# A minibinder for a Eubacteriales MGMT family protein

The binder covered a patch of short helices and neighboring loops on an MGMT family protein from Eubacteriales, where exposed nonpolar side chains lay among several arginines. All structures and binding outcomes described here were computed, not measured.

Target sequence: MPDPGLYGRIYALCAAIPRGKVATYGQLALLCGHPRAARLVGQAMRHAPAGLPCHRVIRADGSMAPGDAFGGQGLQQKMLEDEGVVFLANGHVDLAISRWDGKIYSVPAE

Starting binder, 72 residues: SEADRLRRRFERIGIRIMRNYRRTGDTNAFYNEVDAAFEAIEAAYDEFVAQGGTDLTYDDLASVWIDAVRNA

The binder's second helix ran across the target's L30 and reached its R39 and R99, while the third helix lay along the target's G33–R36 loop. Every swap was made in the binder, and each candidate was compared with the parent sequence, the best design up to that point.

## 1. V34T and R70H

V34T with R70H left the predicted hold on the target about as it was. On helix 2, threonine touched the target's L30 as the similarly shaped valine had. On helix 3, histidine retained arginine's hydrogen bond to the L30 backbone and its contact with the target's G33. Neither swap was kept.

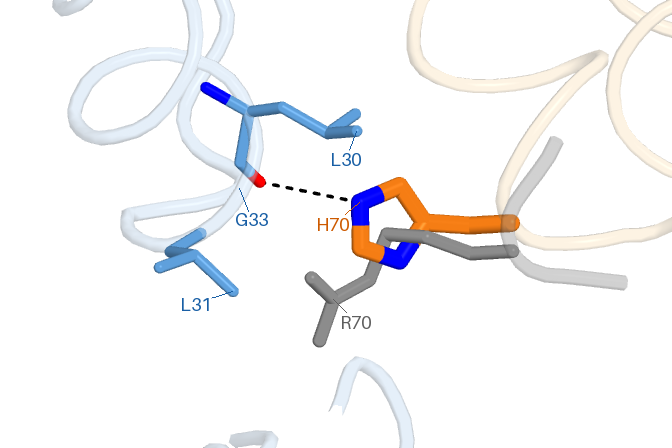
R70H beside the target's L30, L31 and G33, with the old side chain gray, the new one orange and target residues blue. Only one of the repeated predictions is pictured each time, with dashes for its possible hydrogen bonds; only those that persist from model to model count as bonds in the text.

## 2. F38E

For F38E, the computed effect on binding was unfavorable. The helix 2 phenylalanine had rested against the target's G26, A29, L30 and A38. Glutamate lost L30 and only grazed the others, probably because a charged side chain was a poor cover for this nonpolar surface.

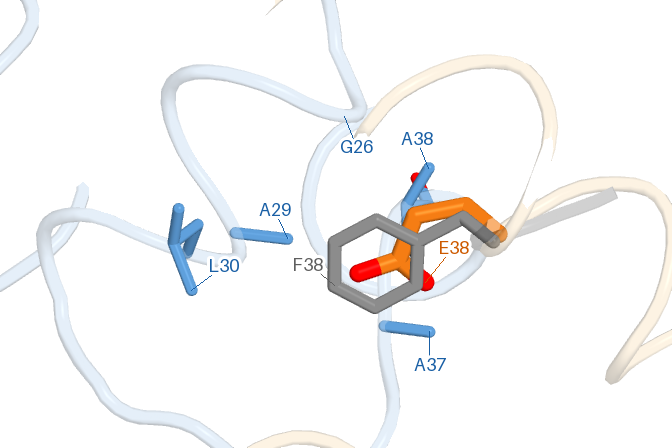
F38E with the target's G26, A29, L30 and A38.

## 3. N28D and E39W

Adding N28D and E39W was predicted to make binding far weaker. Both sat at the margins of helix 2's footprint, N28 brushing the target's L95, A96 and R99, and E39 its A60. The candidate could not be placed reliably on the target, and those faint contacts did not explain why.

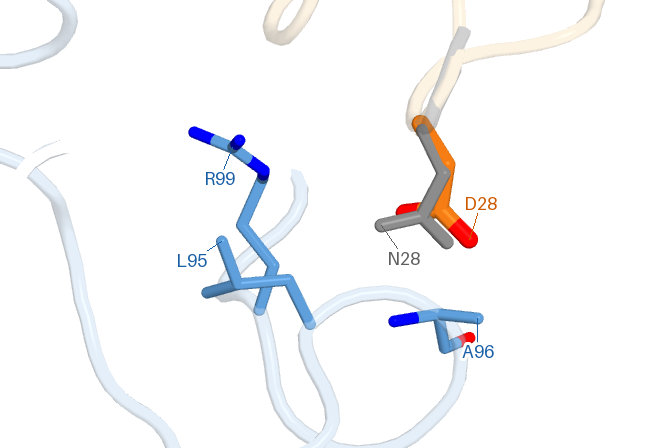
N28D near the target's L95, A96 and R99.

## 4. I66L

I66L tightened the modelled hold. On helix 3, isoleucine had touched the target's G33, and leucine reached H34 as well. Branching farther from the backbone may have let it fit the loop better. The binder's Y21 and F30 also met the target's I104, and its Y31 met L30. This candidate became the parent sequence.

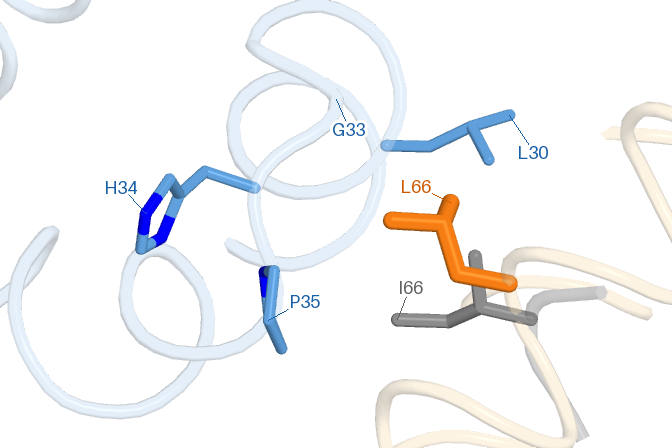
I66L against the target's L30, G33, H34 and P35.

## 5. N32W

The predicted effect of N32W was neutral. Tryptophan gave up this helix 2 position's hydrogen bond to the target's R99, and the binder lost touch with the target's I104. New hydrogen bonds from the binder's N28 to the backbone of the target's L95 and A96 may have compensated. The swap was dropped.

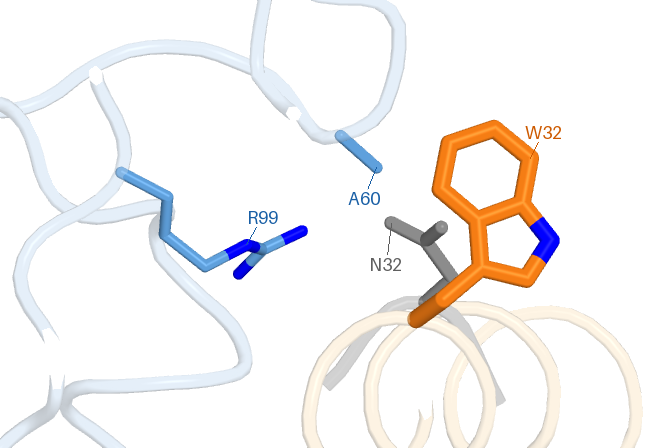
N32W near the target's A60 and R99.

## 6. E39D

With E39D, binding was expected to be little different. The helix 2 glutamate had only skimmed the target's A60, and the shorter aspartate made no lasting contact, suggesting there was little to lose. The parent sequence stood.

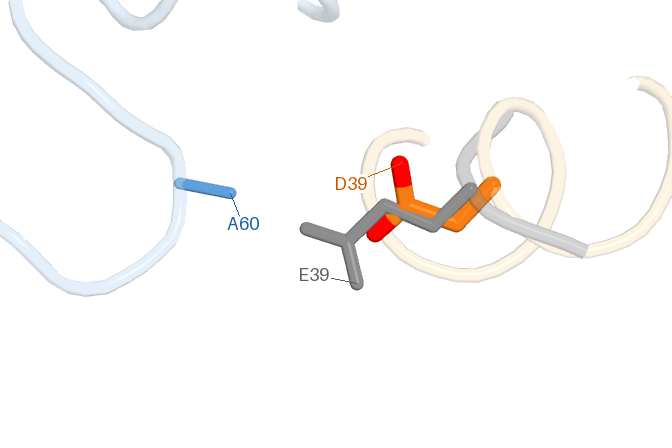
E39D beside the target's A60.

## 7. M18Q and Y31L

M18Q with Y31L loosened the predicted hold. Position 18, on helix 1, had no regular target contact in either form. On helix 2, Y31 had spanned the target's Q27, L30, R99 and I104, whereas leucine reached only Q27 and R99. Losing the broad ring was the likelier cause, although the pairing left that unproven.

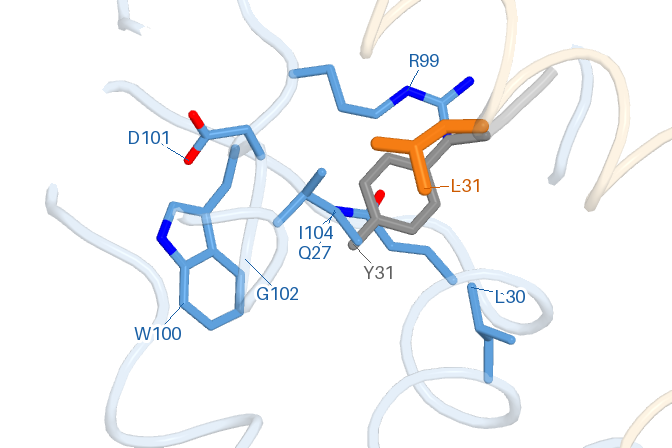
Y31L among the target's Q27, L30, R99 and I104.

## 8. M18S and L66F

Together, M18S and L66F were neutral for computed binding. Position 18 again stayed clear of the target. Phenylalanine at 66 kept the target's G33 and traded H34 for L30, so a larger nonpolar group apparently had room there. Neither swap was carried forward.

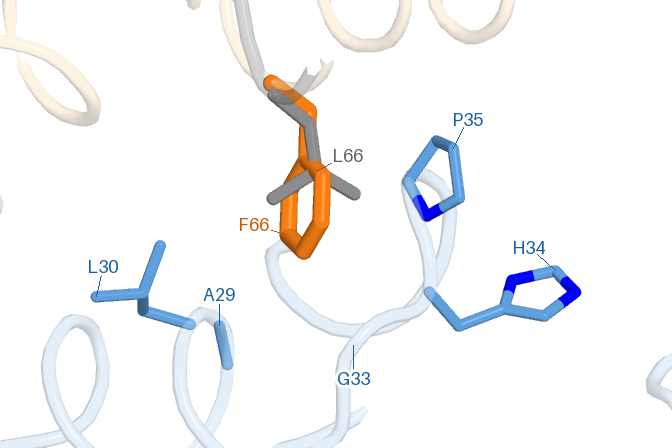
L66F with the target's L30, G33, H34 and P35.

## 9. Y21H and D35E

Introducing Y21H and D35E weakened predicted binding. Histidine on helix 1 lost tyrosine's contact with the target's I104. On helix 2, D35 had formed hydrogen bonds to the target's T24 and Q27 backbone, and a salt bridge with R99. Glutamate lost these and bonded to the G26 backbone instead.

The extra methylene probably carried the charge out of position. The I104 contact seemed less important, having vanished in earlier candidates without a net cost, but neither swap was tested alone.

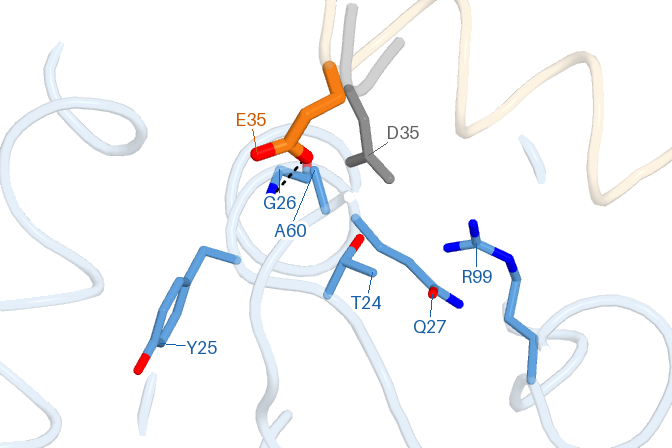
D35E among the target's T24, G26, Q27, A60 and R99.

## 10. V34R and L66Y

V34R with L66Y left the modelled hold far looser, and no dependable binding arrangement emerged. V34 had lain against the target's L30, and L66 against G33 and H34. A long, charged arginine beside L30 was a plausible problem, especially as phenylalanine had been tolerated at 66, but tyrosine's hydroxyl could also have interfered.

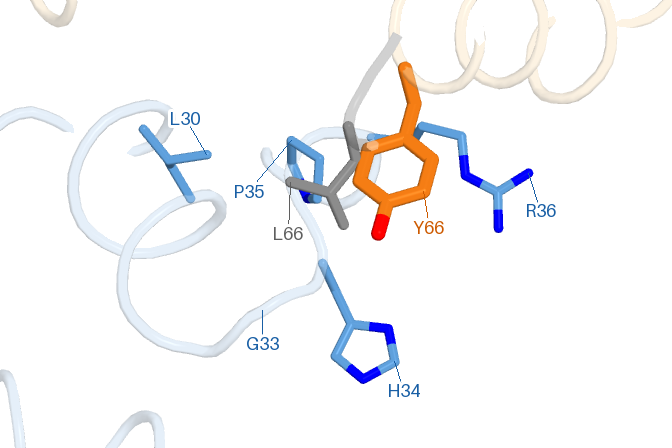
L66Y by the target's L30 and G33–R36 loop.

## 11. F38S

The computed effect of F38S was strongly unfavorable. Of phenylalanine's partners on the target, serine lost A29 and L30 and merely brushed G26 and A38. The binder's Y31 and W65 also came away from L30. Taken with F38E, this suggested that the site needed nonpolar bulk, which serine was much too small to supply.

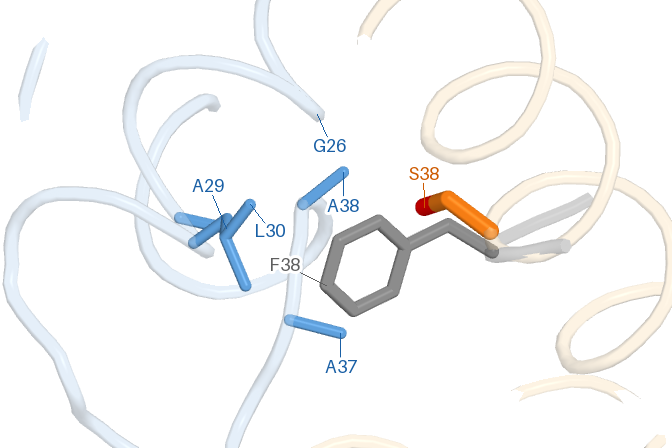
F38S with the target's G26, A29, L30 and A38.

## 12. Y31D

Y31D was expected to make binding much weaker, and the binder had no reliable placement. Tyrosine had bridged the target's Q27, L30, R99 and I104. Aspartate's charge might have suited R99, but its short side chain presumably could not replace the ring's coverage.

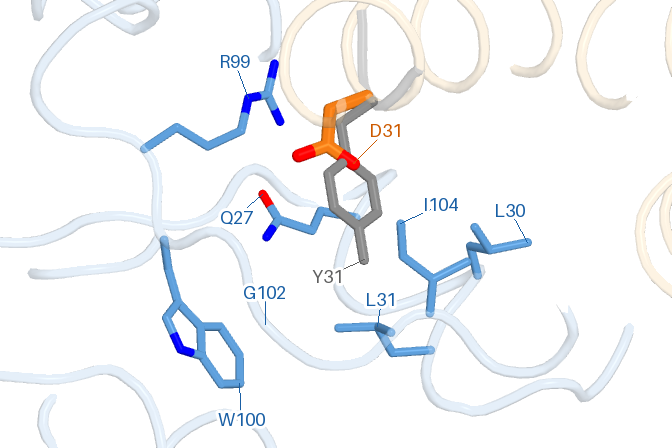
Y31D, laid onto the earlier design's pose, near the target's Q27, L30, R99 and I104.

## 13. T27N and N32S

T27N with N32S strengthened the predicted hold. Both small, polar replacements on helix 2 preserved existing interactions: N27 touched the target's D101, and S32 hydrogen-bonded to R99. The binder's L66 gained the target's P35, while contacts with I104 disappeared. These shifts did not clearly explain the gain, and neither swap could be credited alone. Both entered the parent sequence.

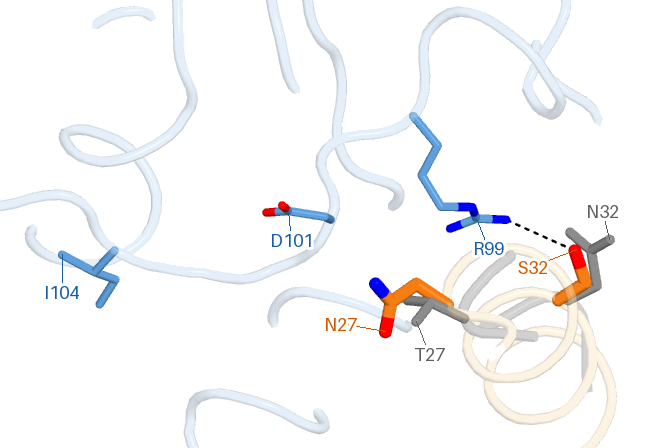
T27N and N32S near the target's R99, D101 and I104.

## 14. Y31I

For Y31I, the predicted effect was severely unfavorable, with no trustworthy model of the complex. Tyrosine had been touching the target's Q27, L30 and R99. Alongside the leucine and aspartate candidates, this implied that neither hydrophobicity nor negative charge could substitute for its long, flat side chain.

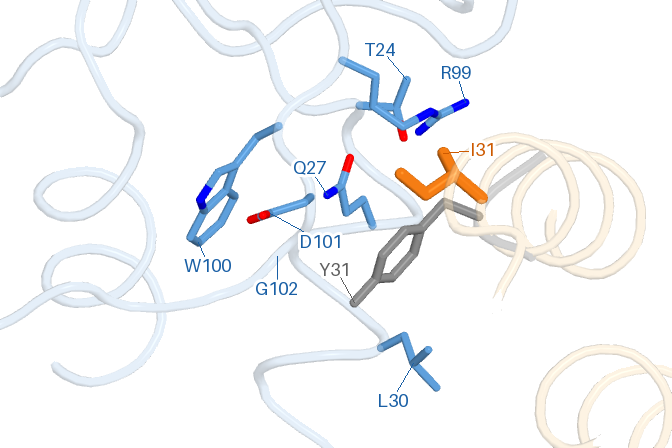
Y31I, laid onto the earlier design's pose, near the target's Q27, L30 and R99.

## 15. Y58E

Adding Y58E weakened computed binding. The helix 3 tyrosine had leaned against the target's R39, and glutamate formed a salt bridge with it instead. An exposed ion pair competes with water and may have been worth less than the ring's contact. The binder's S32 also lost its hydrogen bond to the target's R99.

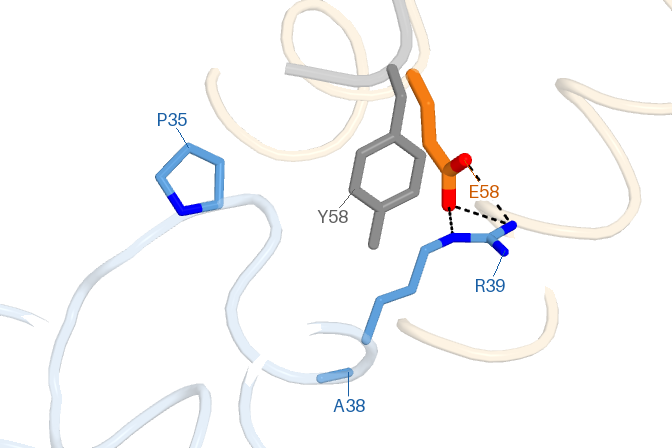
Y58E beside the target's P35, A38 and R39.

## 16. L66H

L66H left the predicted hold looser. Leucine had nestled against the target's H34 and P35, whereas histidine touched only G33. The binder's S63 picked up P35, but its S32 lost the bond to the target's R99. Since phenylalanine had been tolerated at 66, polarity seemed a likelier cause than ring shape.

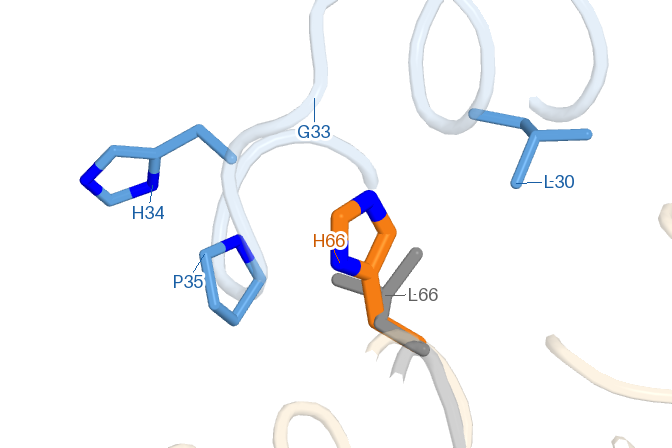
L66H against the target's G33, H34 and P35.

## 17. W65F

The modelled effect of W65F was favorable. The helix 3 tryptophan had touched the target's L30. Phenylalanine made no persistent target contact, but the binder's neighboring L66 now reached L30. The smaller ring may have let that leucine settle closer, though the contacts alone did not establish this. The swap was kept.

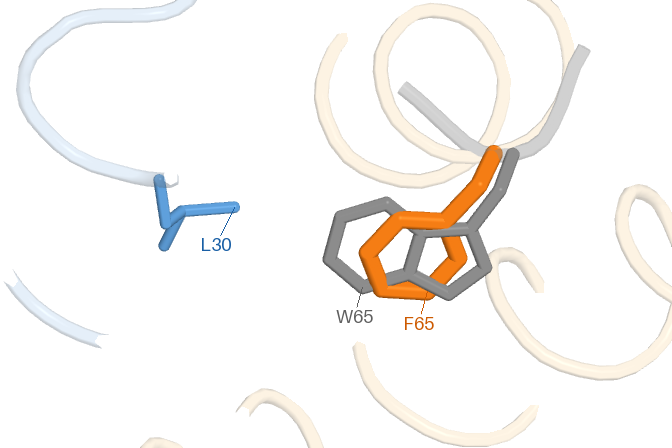
W65F near the target's L30.

## What the target wanted from a binder

The best design combined T27N, N32S, W65F and I66L. It was predicted to bind far better than the starting binder, with a confidently modelled interface.

Final binder: SEADRLRRRFERIGIRIMRNYRRTGDNNAFYSEVDAAFEAIEAAYDEFVAQGGTDLTYDDLASVFLDAVRNA

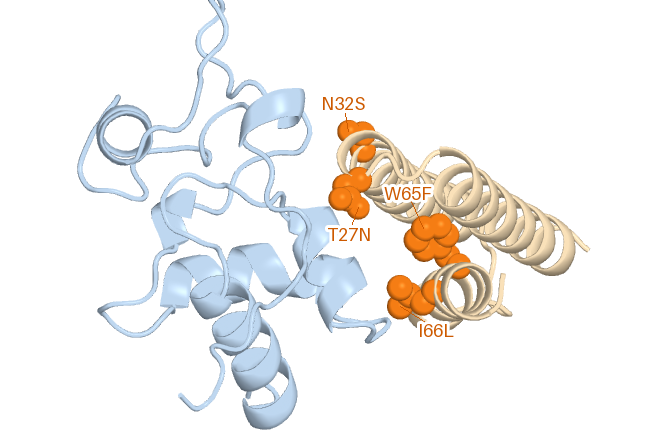
The final complex, with the target pale blue, the binder pale orange and side chains that differ from the start as orange spheres.

The predictions favored nonpolar cover around the target's L30, supplied by the binder's F30, Y31, V34, F38 and L66. The clearest preferences were for the aromatic rings at binder positions 31 and 38. Leucine suited position 66, along the target's G33–P35 loop, and phenylalanine was preferred to tryptophan at 65.

Around that center, the predictions favored tyrosine at binder position 58 against the target's R39, and small polar residues at 27 and 32, as a pair. Evidence from another paired swap supported aspartate at 35, linking the target's T24, nearby backbone and R99. The binder's E42 and D59 formed salt bridges with the target's R39 and R36, respectively, but were never varied.

The predictions argued against small, charged or aliphatic replacements at binder position 31, polar ones at 38, glutamate at 58 and histidine at 66. They also disfavored N28D with E39W, V34R with L66Y, and Y21H with D35E, without showing which member of each pair was responsible.